The target is a RecG-like helicase from Chelatococcus; the sequence used here may be only one domain of it. RecG-type helicases remodel branched DNA. The binder is a 73-residue minibinder. Each effect reported below rests on how a structure prediction model rated the interface. The structures are computed as well, and nothing here was measured.

Target sequence: MSMGKGNVDGGMPFAAEPAPSLSTDFLNQYNEVLMIIELAADDAELMETLDEWQPRSYRQHFAKHAQLRFADDALRAYEALAPERRLAFENLRLAMDDVVTSAIRALKQAGEAEERAAIAAASSSLLRRMIEAAASFIRTEGRDWRSFSHAEMQGTIDRLMAHWGRH

Starting binder sequence: MSPARAFLKRILKENGVDLDAIVEEAEDNGDDGELVEKLLSAHLGIDFESKNRRMLLAFLIAEFVEEYEEERR

Structure prediction before any mutation:
Amino acid sequence: MSMGKGNVDGGMPFAAEPAPSLSTDFLNQYNEVLMIIELAADDAELMETLDEWQPRSYRQHFAKHAQLRFADDALRAYEALAPERRLAFENLRLAMDDVVTSAIRALKQAGEAEERAAIAAASSSLLRRMIEAAASFIRTEGRDWRSFSHAEMQGTIDRLMAHWGRH
Amino acid sequence: MSPARAFLKRILKENGVDLDAIVEEAEDNGDDGELVEKLLSAHLGIDFESKNRRMLLAFLIAEFVEEYEEERR
């Protein structure tokens, strides 16, 4: 019974064989560092562990676990994305990496506990929003990609310019 | 004190820009448009190591401006 169900779910040639899907497991690295950033404002040992932060791309994350079937599916789904959607997600990932590294540097330069807490709050709030965008991209198999495209980020700058010009 | 101001200040300081001076001058002149103009000029003048770091700063400026307006309402 259980063996047949597993095989039927994954192996039927004419049934709607499930297409490989993107995996949110990739985002665990950002959820983990987010928690550390939030706590590091008051914890010198956690602050020290941030020195060793090294990001991984989607490919790197799942390639490290390539012997696992879910990792192979996650990689195949990623490589099947339209190139412009994959590029948009890579840009979002690199931006999340920049938030983390900038937050770490800013926390280390801050001289006062209140300033560290403010930096942690701002960077974690921004990172959380980016993680939510990445998760939405993954859950929709790449359909929800335009909110973080390069054109949308340039539009944020343009709206800021127009906002203050209306005095 | 504010979260957006603290984070933006540190990022700008890495690039030689003094946010407190910009804010104080805009407040002294009573011209909030000057604040945005100076922040965008600083943003455009910074030689970023990556395109993503430039975009990060734009998001931080937008968040700071929004906080700044809410505090003055």

The site is mostly helical. One part is lined with small and nonpolar residues (Val99, Ser102, Ala103, Ala106, Ala118, Ala122), with Arg105, Gln109 and Glu115 adding polar and charged groups. Another part is greasier and bulkier, with Met153, Ile157, Leu160, Met161 and Trp164. Asp98 and Arg129 supply further charges.

In the starting model, the binder's helix 1 covered the alanine-rich part, with Phe7 among Ser102, Ala103, Ala106, Ala122 and Ser123. Helix 3 sat near Leu160, Met161 and Trp164, and the long helix 4 ran across much of the site. Each variant was made from the baseline, meaning the best design up to that point.

The first variant combined valine 36 to isoleucine with isoleucine 61 to alanine, and we'd expect its binding to be weaker than the baseline's. The baseline was kept. On the binder, Val36 had rested on the target's Trp164, and Ile61 on Leu160. The variant's interface was not predicted confidently, so its new contacts can't be read. Trimming Ile61 may have cost nonpolar surface facing Leu160, but the two changes weren't separated.

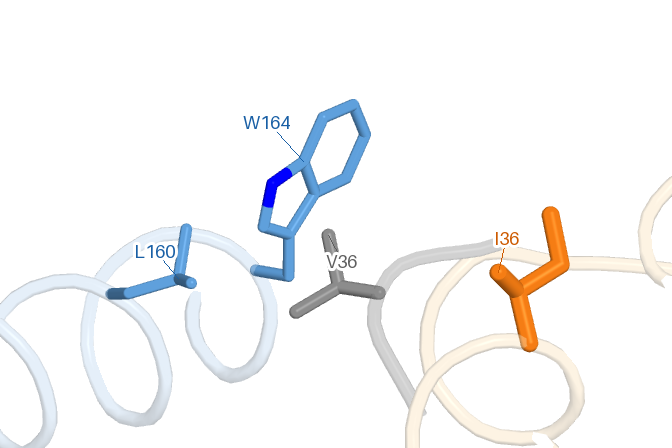
Binder changes valine 36 to isoleucine and isoleucine 61 to alanine near target Leu160 and Trp164, with the variant laid onto the earlier design's pose (old side chains gray, new ones orange, target residues blue). These views use one predicted model apiece and draw its polar contacts as dashes; the discussion ignores those that don't recur across predictions.

Change: arginine 10 to tyrosine, in helix 1. Predicted effect on the binder's hold on the target: much tighter. This became the new baseline. Arg10 had packed against the target's Ala106, Gln109 and Ala110, with a hydrogen bond to the backbone of Gln109 and a salt bridge to Glu115. Tyr10 kept the packing, extended it to Glu115 and Ile119, and formed a hydrogen bond with Glu115. The binder's Lys9 now made a salt bridge to Glu115. A likely reason is that tyrosine offered an aromatic face to nonpolar neighbors while keeping a polar link to Glu115.

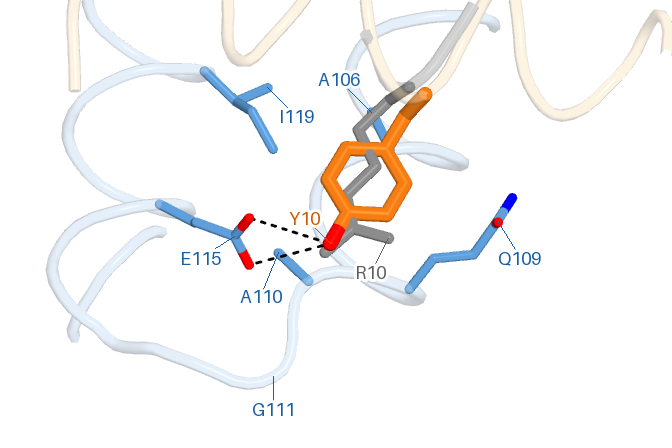
Binder change arginine 10 to tyrosine, with target residues Ala106, Gln109, Ala110, Gly111, Glu115 and Ile119.

The affinity conferred by asparagine 52 to histidine, in helix 4, was predicted to be about equal to the baseline's, which stayed in place. Asn52 had packed on the target's Ala95 alone, while His52 also reached Asn91, Leu94 and Asp98. The contacts don't explain why this wider reach brought no predicted gain.

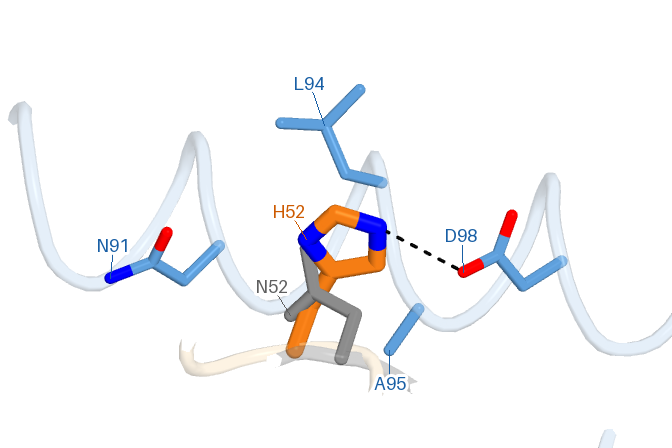
Binder change asparagine 52 to histidine, with target residues Asn91, Leu94, Ala95 and Asp98.

The next binder carried isoleucine 11 to valine, arginine 53 to tyrosine and alanine 58 to asparagine, and was predicted to fall far short of the baseline in binding the target. It was not carried forward. Val11 lost the contact Ile11 had made with the target's Ser102. Arg53 had lain against Asp98 and hydrogen-bonded to Ser102, despite the like charge of Arg105 nearby; Tyr53 kept only a hydrogen bond from its own backbone to Asp98. Asn58 still touched Ile157 and added Met153. Losing the positive charge beside Asp98 may have hurt, but this trio can't assign the blame.

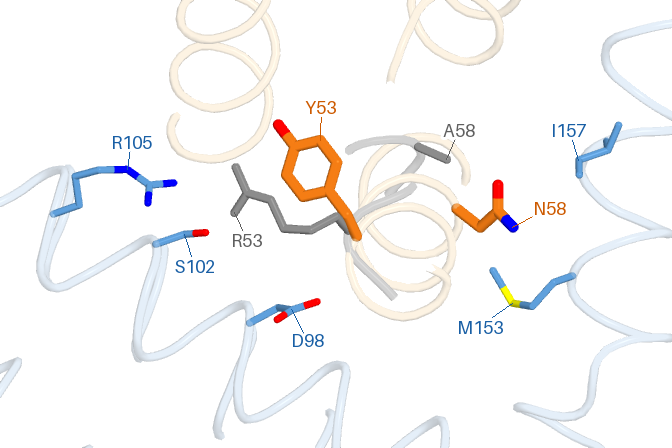
Binder changes arginine 53 to tyrosine and alanine 58 to asparagine, with target residues Asp98, Ser102, Arg105, Met153 and Ile157.

Note: arginine 53 to glutamine, made alone, was expected to weaken the complex with the target. The baseline remained. Gln53 made only marginal contact with the target's Asp98, and the hydrogen bond to Ser102 was gone. Glutamine is polar but uncharged, so it probably suited acidic Asp98 less well than arginine did, even with Arg105 close by.

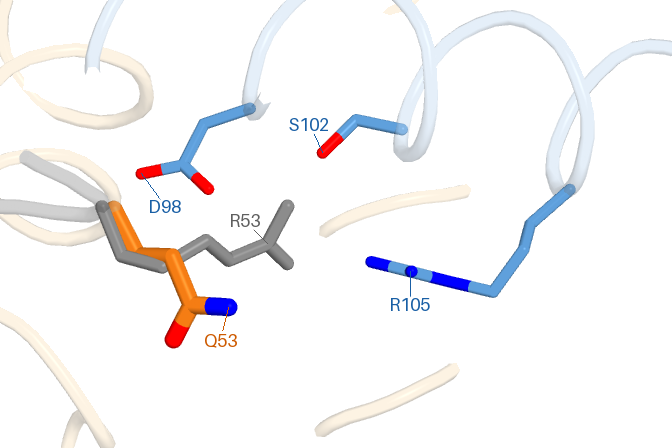
Binder change arginine 53 to glutamine, with target residues Asp98, Ser102 and Arg105.

With alanine 4 to aspartate and glutamate 63 to asparagine, the binder's predicted hold on the target loosened greatly, and the baseline stood. Residue 4 grazed the target's Ala122 both before and after. Glu63 had formed a salt bridge with Arg129, whereas Asn63 had no lasting contact. Arg53 did gain a salt bridge to Asp98, evidently without making up the difference. Losing the negative charge opposite Arg129 is a plausible cause, though the aspartate may have contributed.

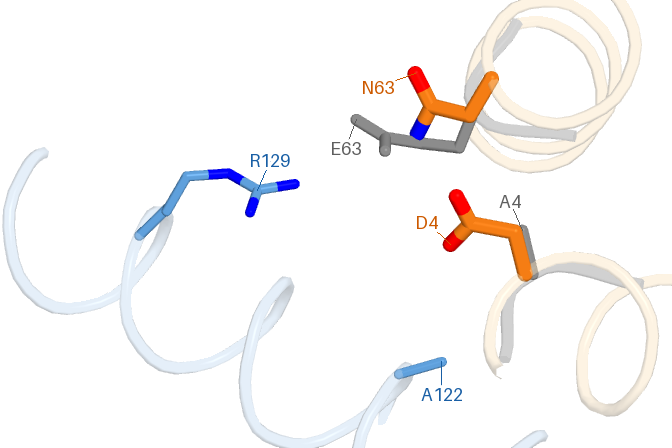
Binder changes alanine 4 to aspartate and glutamate 63 to asparagine, with target residues Ala122 and Arg129.

For the variant with alanine 6 to serine, tyrosine 10 to valine and phenylalanine 59 to methionine, we'd expect binding to be far weaker than the baseline's, so it was set aside. Val10 kept only Ala106 of the target residues Tyr10 had touched, and the hydrogen bond to Glu115 was lost. Ser6 made only light contacts around Ala118. Met59 traded Met153 for Leu126 and Met130. Lys9 also lost its salt bridge to Glu115. Valine's smaller, wholly nonpolar side chain may explain part of this, but the three changes came together.

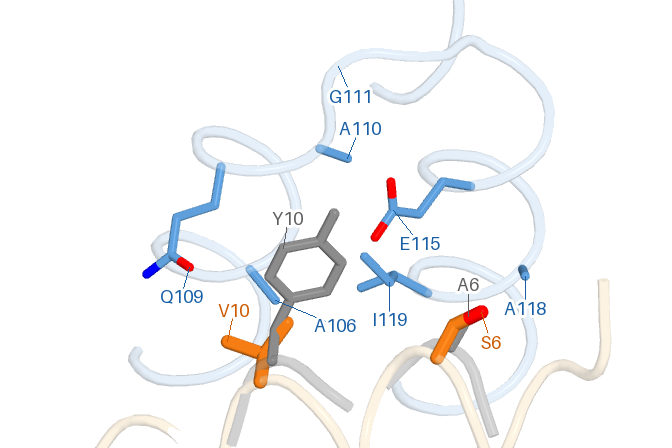
Binder changes tyrosine 10 to valine and alanine 6 to serine, with target residues Ala106, Gln109, Ala110, Gly111, Glu115, Ala118 and Ile119.

Change: serine 2 to methionine and alanine 62 to glutamate. Predicted effect on the binder's hold on the target: tighter. Both changes entered the baseline. Neither new side chain made more than a glancing contact: Met2 stayed near the target's Ala118, as Ser2 had, and residue 62 shifted from the edge of Leu160 and Trp164 to that of Thr156. Elsewhere, the binder's Met55 gained Asn91, Leu92 and Ala95, while Ala6 lost Ala118 and Leu40 lost Trp164. These contacts don't show clearly where the gain came from.

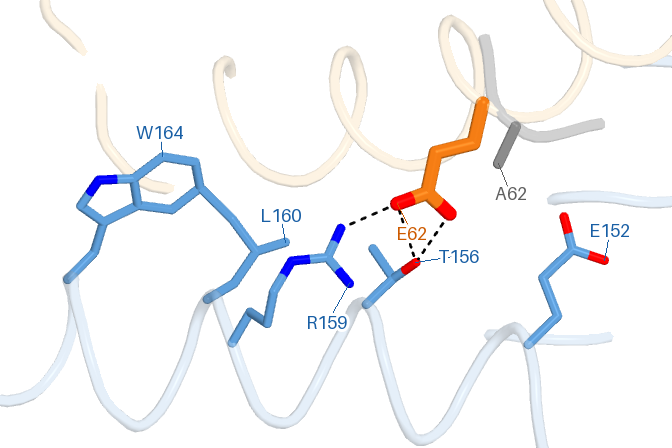
Binder change alanine 62 to glutamate, with target residues Glu152, Thr156, Arg159, Leu160 and Trp164.

The affinity conferred by phenylalanine 7 to asparagine with isoleucine 11 to methionine was predicted to trail far behind the baseline's, which was retained. Phe7 had packed among the target's Val99, Ser102, Ala103, Ala122 and Ser123, and Ile11 on Ser102. The variant's placement was too uncertain to read new contacts. Polar asparagine probably fitted this largely nonpolar pocket poorly, but methionine 11 can't be excluded as a cause.

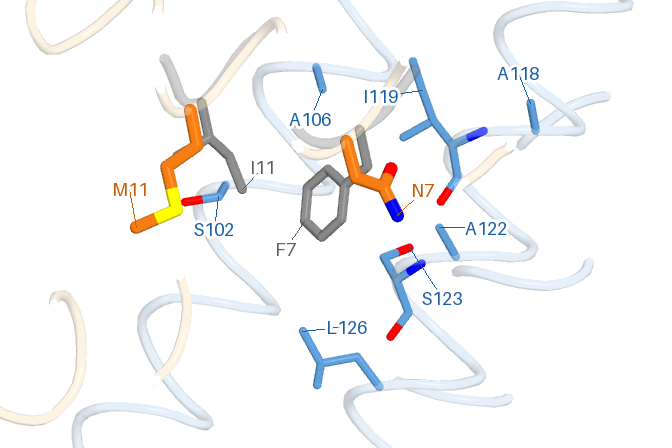
Binder changes phenylalanine 7 to asparagine and isoleucine 11 to methionine near target residues Ser102, Ala106, Ala118, Ile119, Ala122, Ser123 and Leu126, with the variant laid onto the earlier design's pose.

The binder carrying phenylalanine 7 to valine, and nothing else new, was predicted to underperform the baseline by a wide margin in binding the target. The baseline held. Again the model gave no dependable interface. Valine is nonpolar too, so the likelier problem was lost size and aromatic surface against Val99, Ala103 and Ala122 of the target.

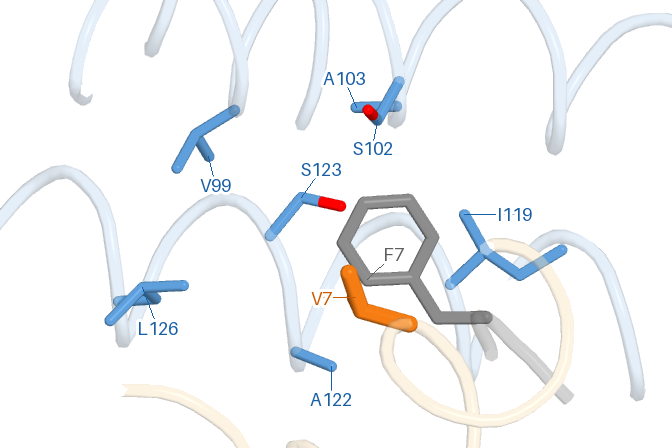
Binder change phenylalanine 7 to valine, with target residues Val99, Ser102, Ala103, Ile119, Ala122, Ser123 and Leu126.

Note: leucine 40 to tyrosine, asparagine 52 to histidine and methionine 55 to isoleucine were together expected to strengthen the complex with the target. All three joined the baseline. Leu40 had lacked a lasting contact; Tyr40 packed on the target's Asp158 and Met161 and hydrogen-bonded to Asp158. His52 kept Leu94, Ala95 and Asp98 but gave up Asn52's hydrogen bonds. Ile55 kept Asn91 and Ala95 and lost Leu92. Leu35 and Leu39 now reached Trp164. Tyrosine's mix of aromatic and polar character may have helped, but no variant tested it alone.

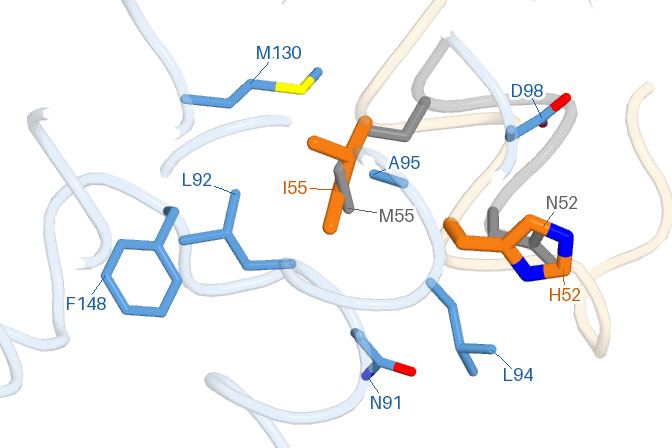
Binder changes methionine 55 to isoleucine and asparagine 52 to histidine, with target residues Asn91, Leu92, Leu94, Ala95, Asp98, Met130 and Phe148.

With leucine 56 to phenylalanine, the binder's predicted hold on the target loosened, and the baseline stayed. Phe56 kept Leu56's contacts with the target's Asp98 and Val99 and added Ser102 and Leu126. Meanwhile, Phe7 lost Val99, Leu39 lost Trp164, and Tyr40 lost its hydrogen bond to Asp158. The bulkier ring may have disturbed its neighbors.

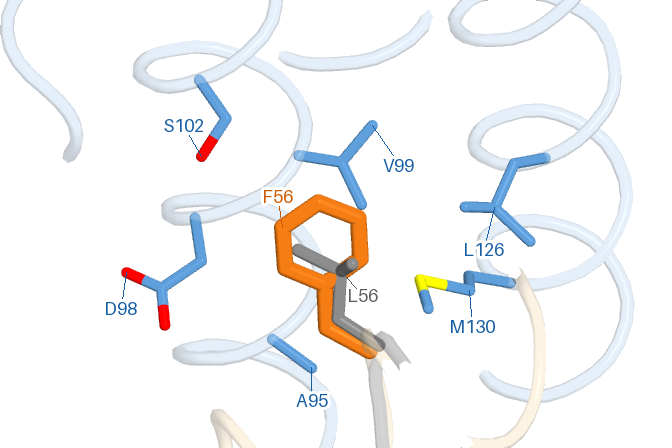
Binder change leucine 56 to phenylalanine, with target residues Ala95, Asp98, Val99, Ser102, Leu126 and Met130.

For the tyrosine 10 to phenylalanine variant, we'd expect binding to be weaker than the baseline's, which was kept. Phe10 packed on the target's Arg105, Ala106 and Gln109 but lost Ala110, Ile119 and both contacts with Glu115. Lys9's salt bridge to Glu115 went too. The ring remained, so the missing hydroxyl is the probable cause.

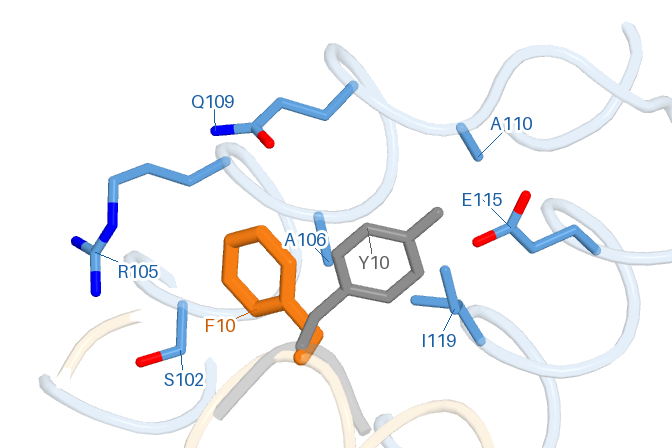
Binder change tyrosine 10 to phenylalanine, with target residues Ser102, Arg105, Ala106, Gln109, Ala110, Glu115 and Ile119.

Change: tyrosine 10 to phenylalanine with glutamate 37 to arginine. Predicted effect on the binder's hold on the target: looser. The baseline didn't move. Phe10 showed the same losses around Glu115. Arg37 packed on the target's Met161, where Glu37 had no lasting contact, but that evidently didn't compensate.

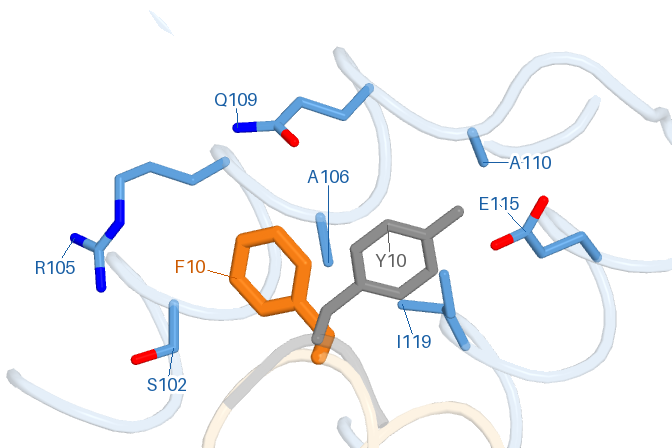
Binder change tyrosine 10 to phenylalanine, made alongside glutamate 37 to arginine, with target residues Ser102, Arg105, Ala106, Gln109, Ala110, Glu115 and Ile119.

The affinity conferred by tyrosine 10 to phenylalanine, leucine 44 to lysine and leucine 56 to phenylalanine was predicted to trail the baseline's, so none was adopted. Phe10 again lost the hydrogen bond to the target's Glu115, and Phe56 again added Ser102 and Leu126. Lys44 lost even Leu44's slight contact with Gln154. Phe10 and Phe56 had each looked unfavorable alone; lysine's share is unknown.

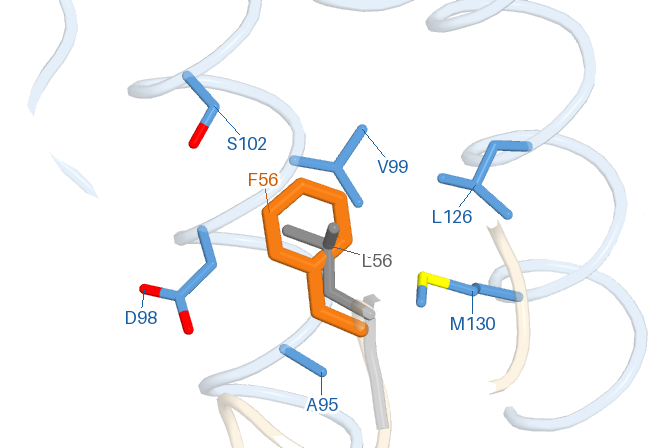
Binder change leucine 56 to phenylalanine, made alongside tyrosine 10 to phenylalanine and leucine 44 to lysine, with target residues Ala95, Asp98, Val99, Ser102, Leu126 and Met130.

The binder carrying tyrosine 10 to phenylalanine and serine 41 to glutamate was predicted to underperform the baseline in binding the target, and was dropped. Residue 41 had no lasting target contact in either form. Position 10 lost its link to Glu115 once more, which is the simpler explanation.

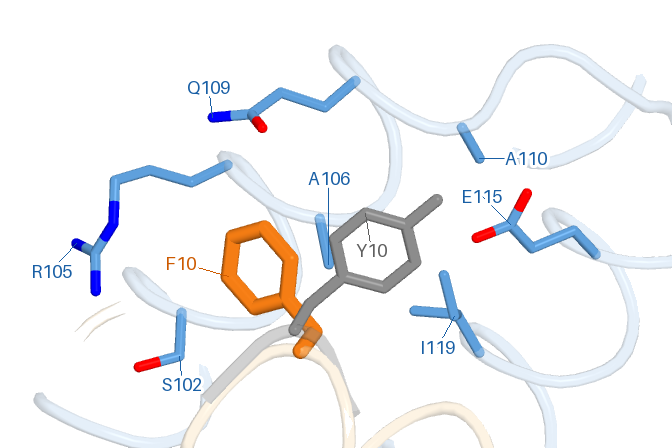
Binder change tyrosine 10 to phenylalanine, made alongside serine 41 to glutamate, with target residues Ser102, Arg105, Ala106, Gln109, Ala110, Glu115 and Ile119.

Note: lysine 51 to glutamate with leucine 56 to phenylalanine was expected to weaken the complex with the target. The baseline was unchanged. Glu51 kept Lys51's packing on the target's Asn91 and His150 and added a hydrogen bond to His150. Phe56 made its usual extra contacts, but Tyr40 lost Asp158 altogether. Phe56 alone had pointed the same way, so glutamate's own effect stays open.

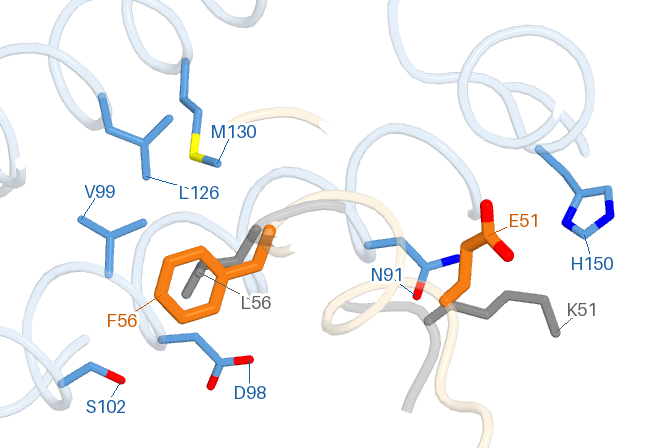
Binder changes leucine 56 to phenylalanine and lysine 51 to glutamate, with target residues Asn91, Asp98, Val99, Ser102, Leu126, Met130 and His150.

The best design overall was therefore the baseline set by the tyrosine 40, histidine 52 and isoleucine 55 variant, which also carried methionine 2, tyrosine 10 and glutamate 62. It was predicted to bind far better than the starting design.

Final binder sequence: MMPARAFLKYILKENGVDLDAIVEEAEDNGDDGELVEKLYSAHLGIDFESKHRRILLAFLIEEFVEEYEEERR

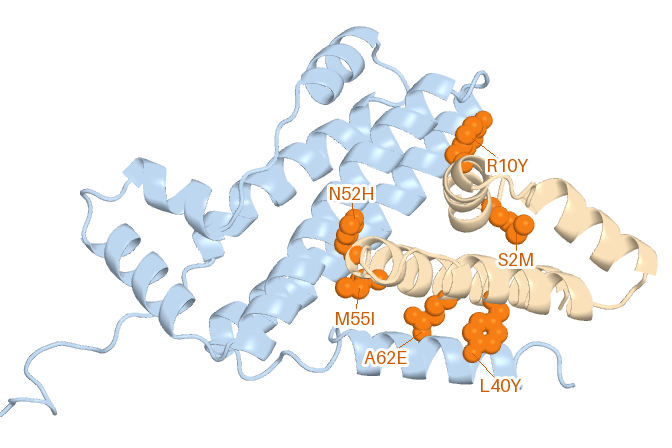
The whole final complex, with the target pale blue, the binder pale orange, and the side chains that differ from the start as orange spheres.

The predictions favor a binder that meets this target with both nonpolar surface and well-placed polar groups. Position 10 was the clearest case: it wanted an aromatic ring with a hydroxyl, packed by Ala106 and Ile119 and bonded to Glu115. Arginine and phenylalanine each did worse there. Position 7 wanted a large aromatic side chain among Val99, Ala103 and Ala122; valine alone was much worse, and asparagine failed in a pair. Position 53 favored arginine, near Asp98 and Ser102, over glutamine. Position 56 favored leucine over the bulkier phenylalanine.

Other lessons are less certain because changes came together. Glutamate 63, facing Arg129, looked worth keeping, as did phenylalanine 59 and isoleucine 61 on the nonpolar stretch. Tyrosine 40, beside Asp158 and Met161, came in with a favorable group, while histidine 52 alone made no clear difference. The things to avoid were shrinking the aromatic at position 7, removing the hydroxyl at position 10, and giving up the positive charge at position 53. Extra contacts were no guarantee: phenylalanine 56 gained some and was still predicted to bind less well.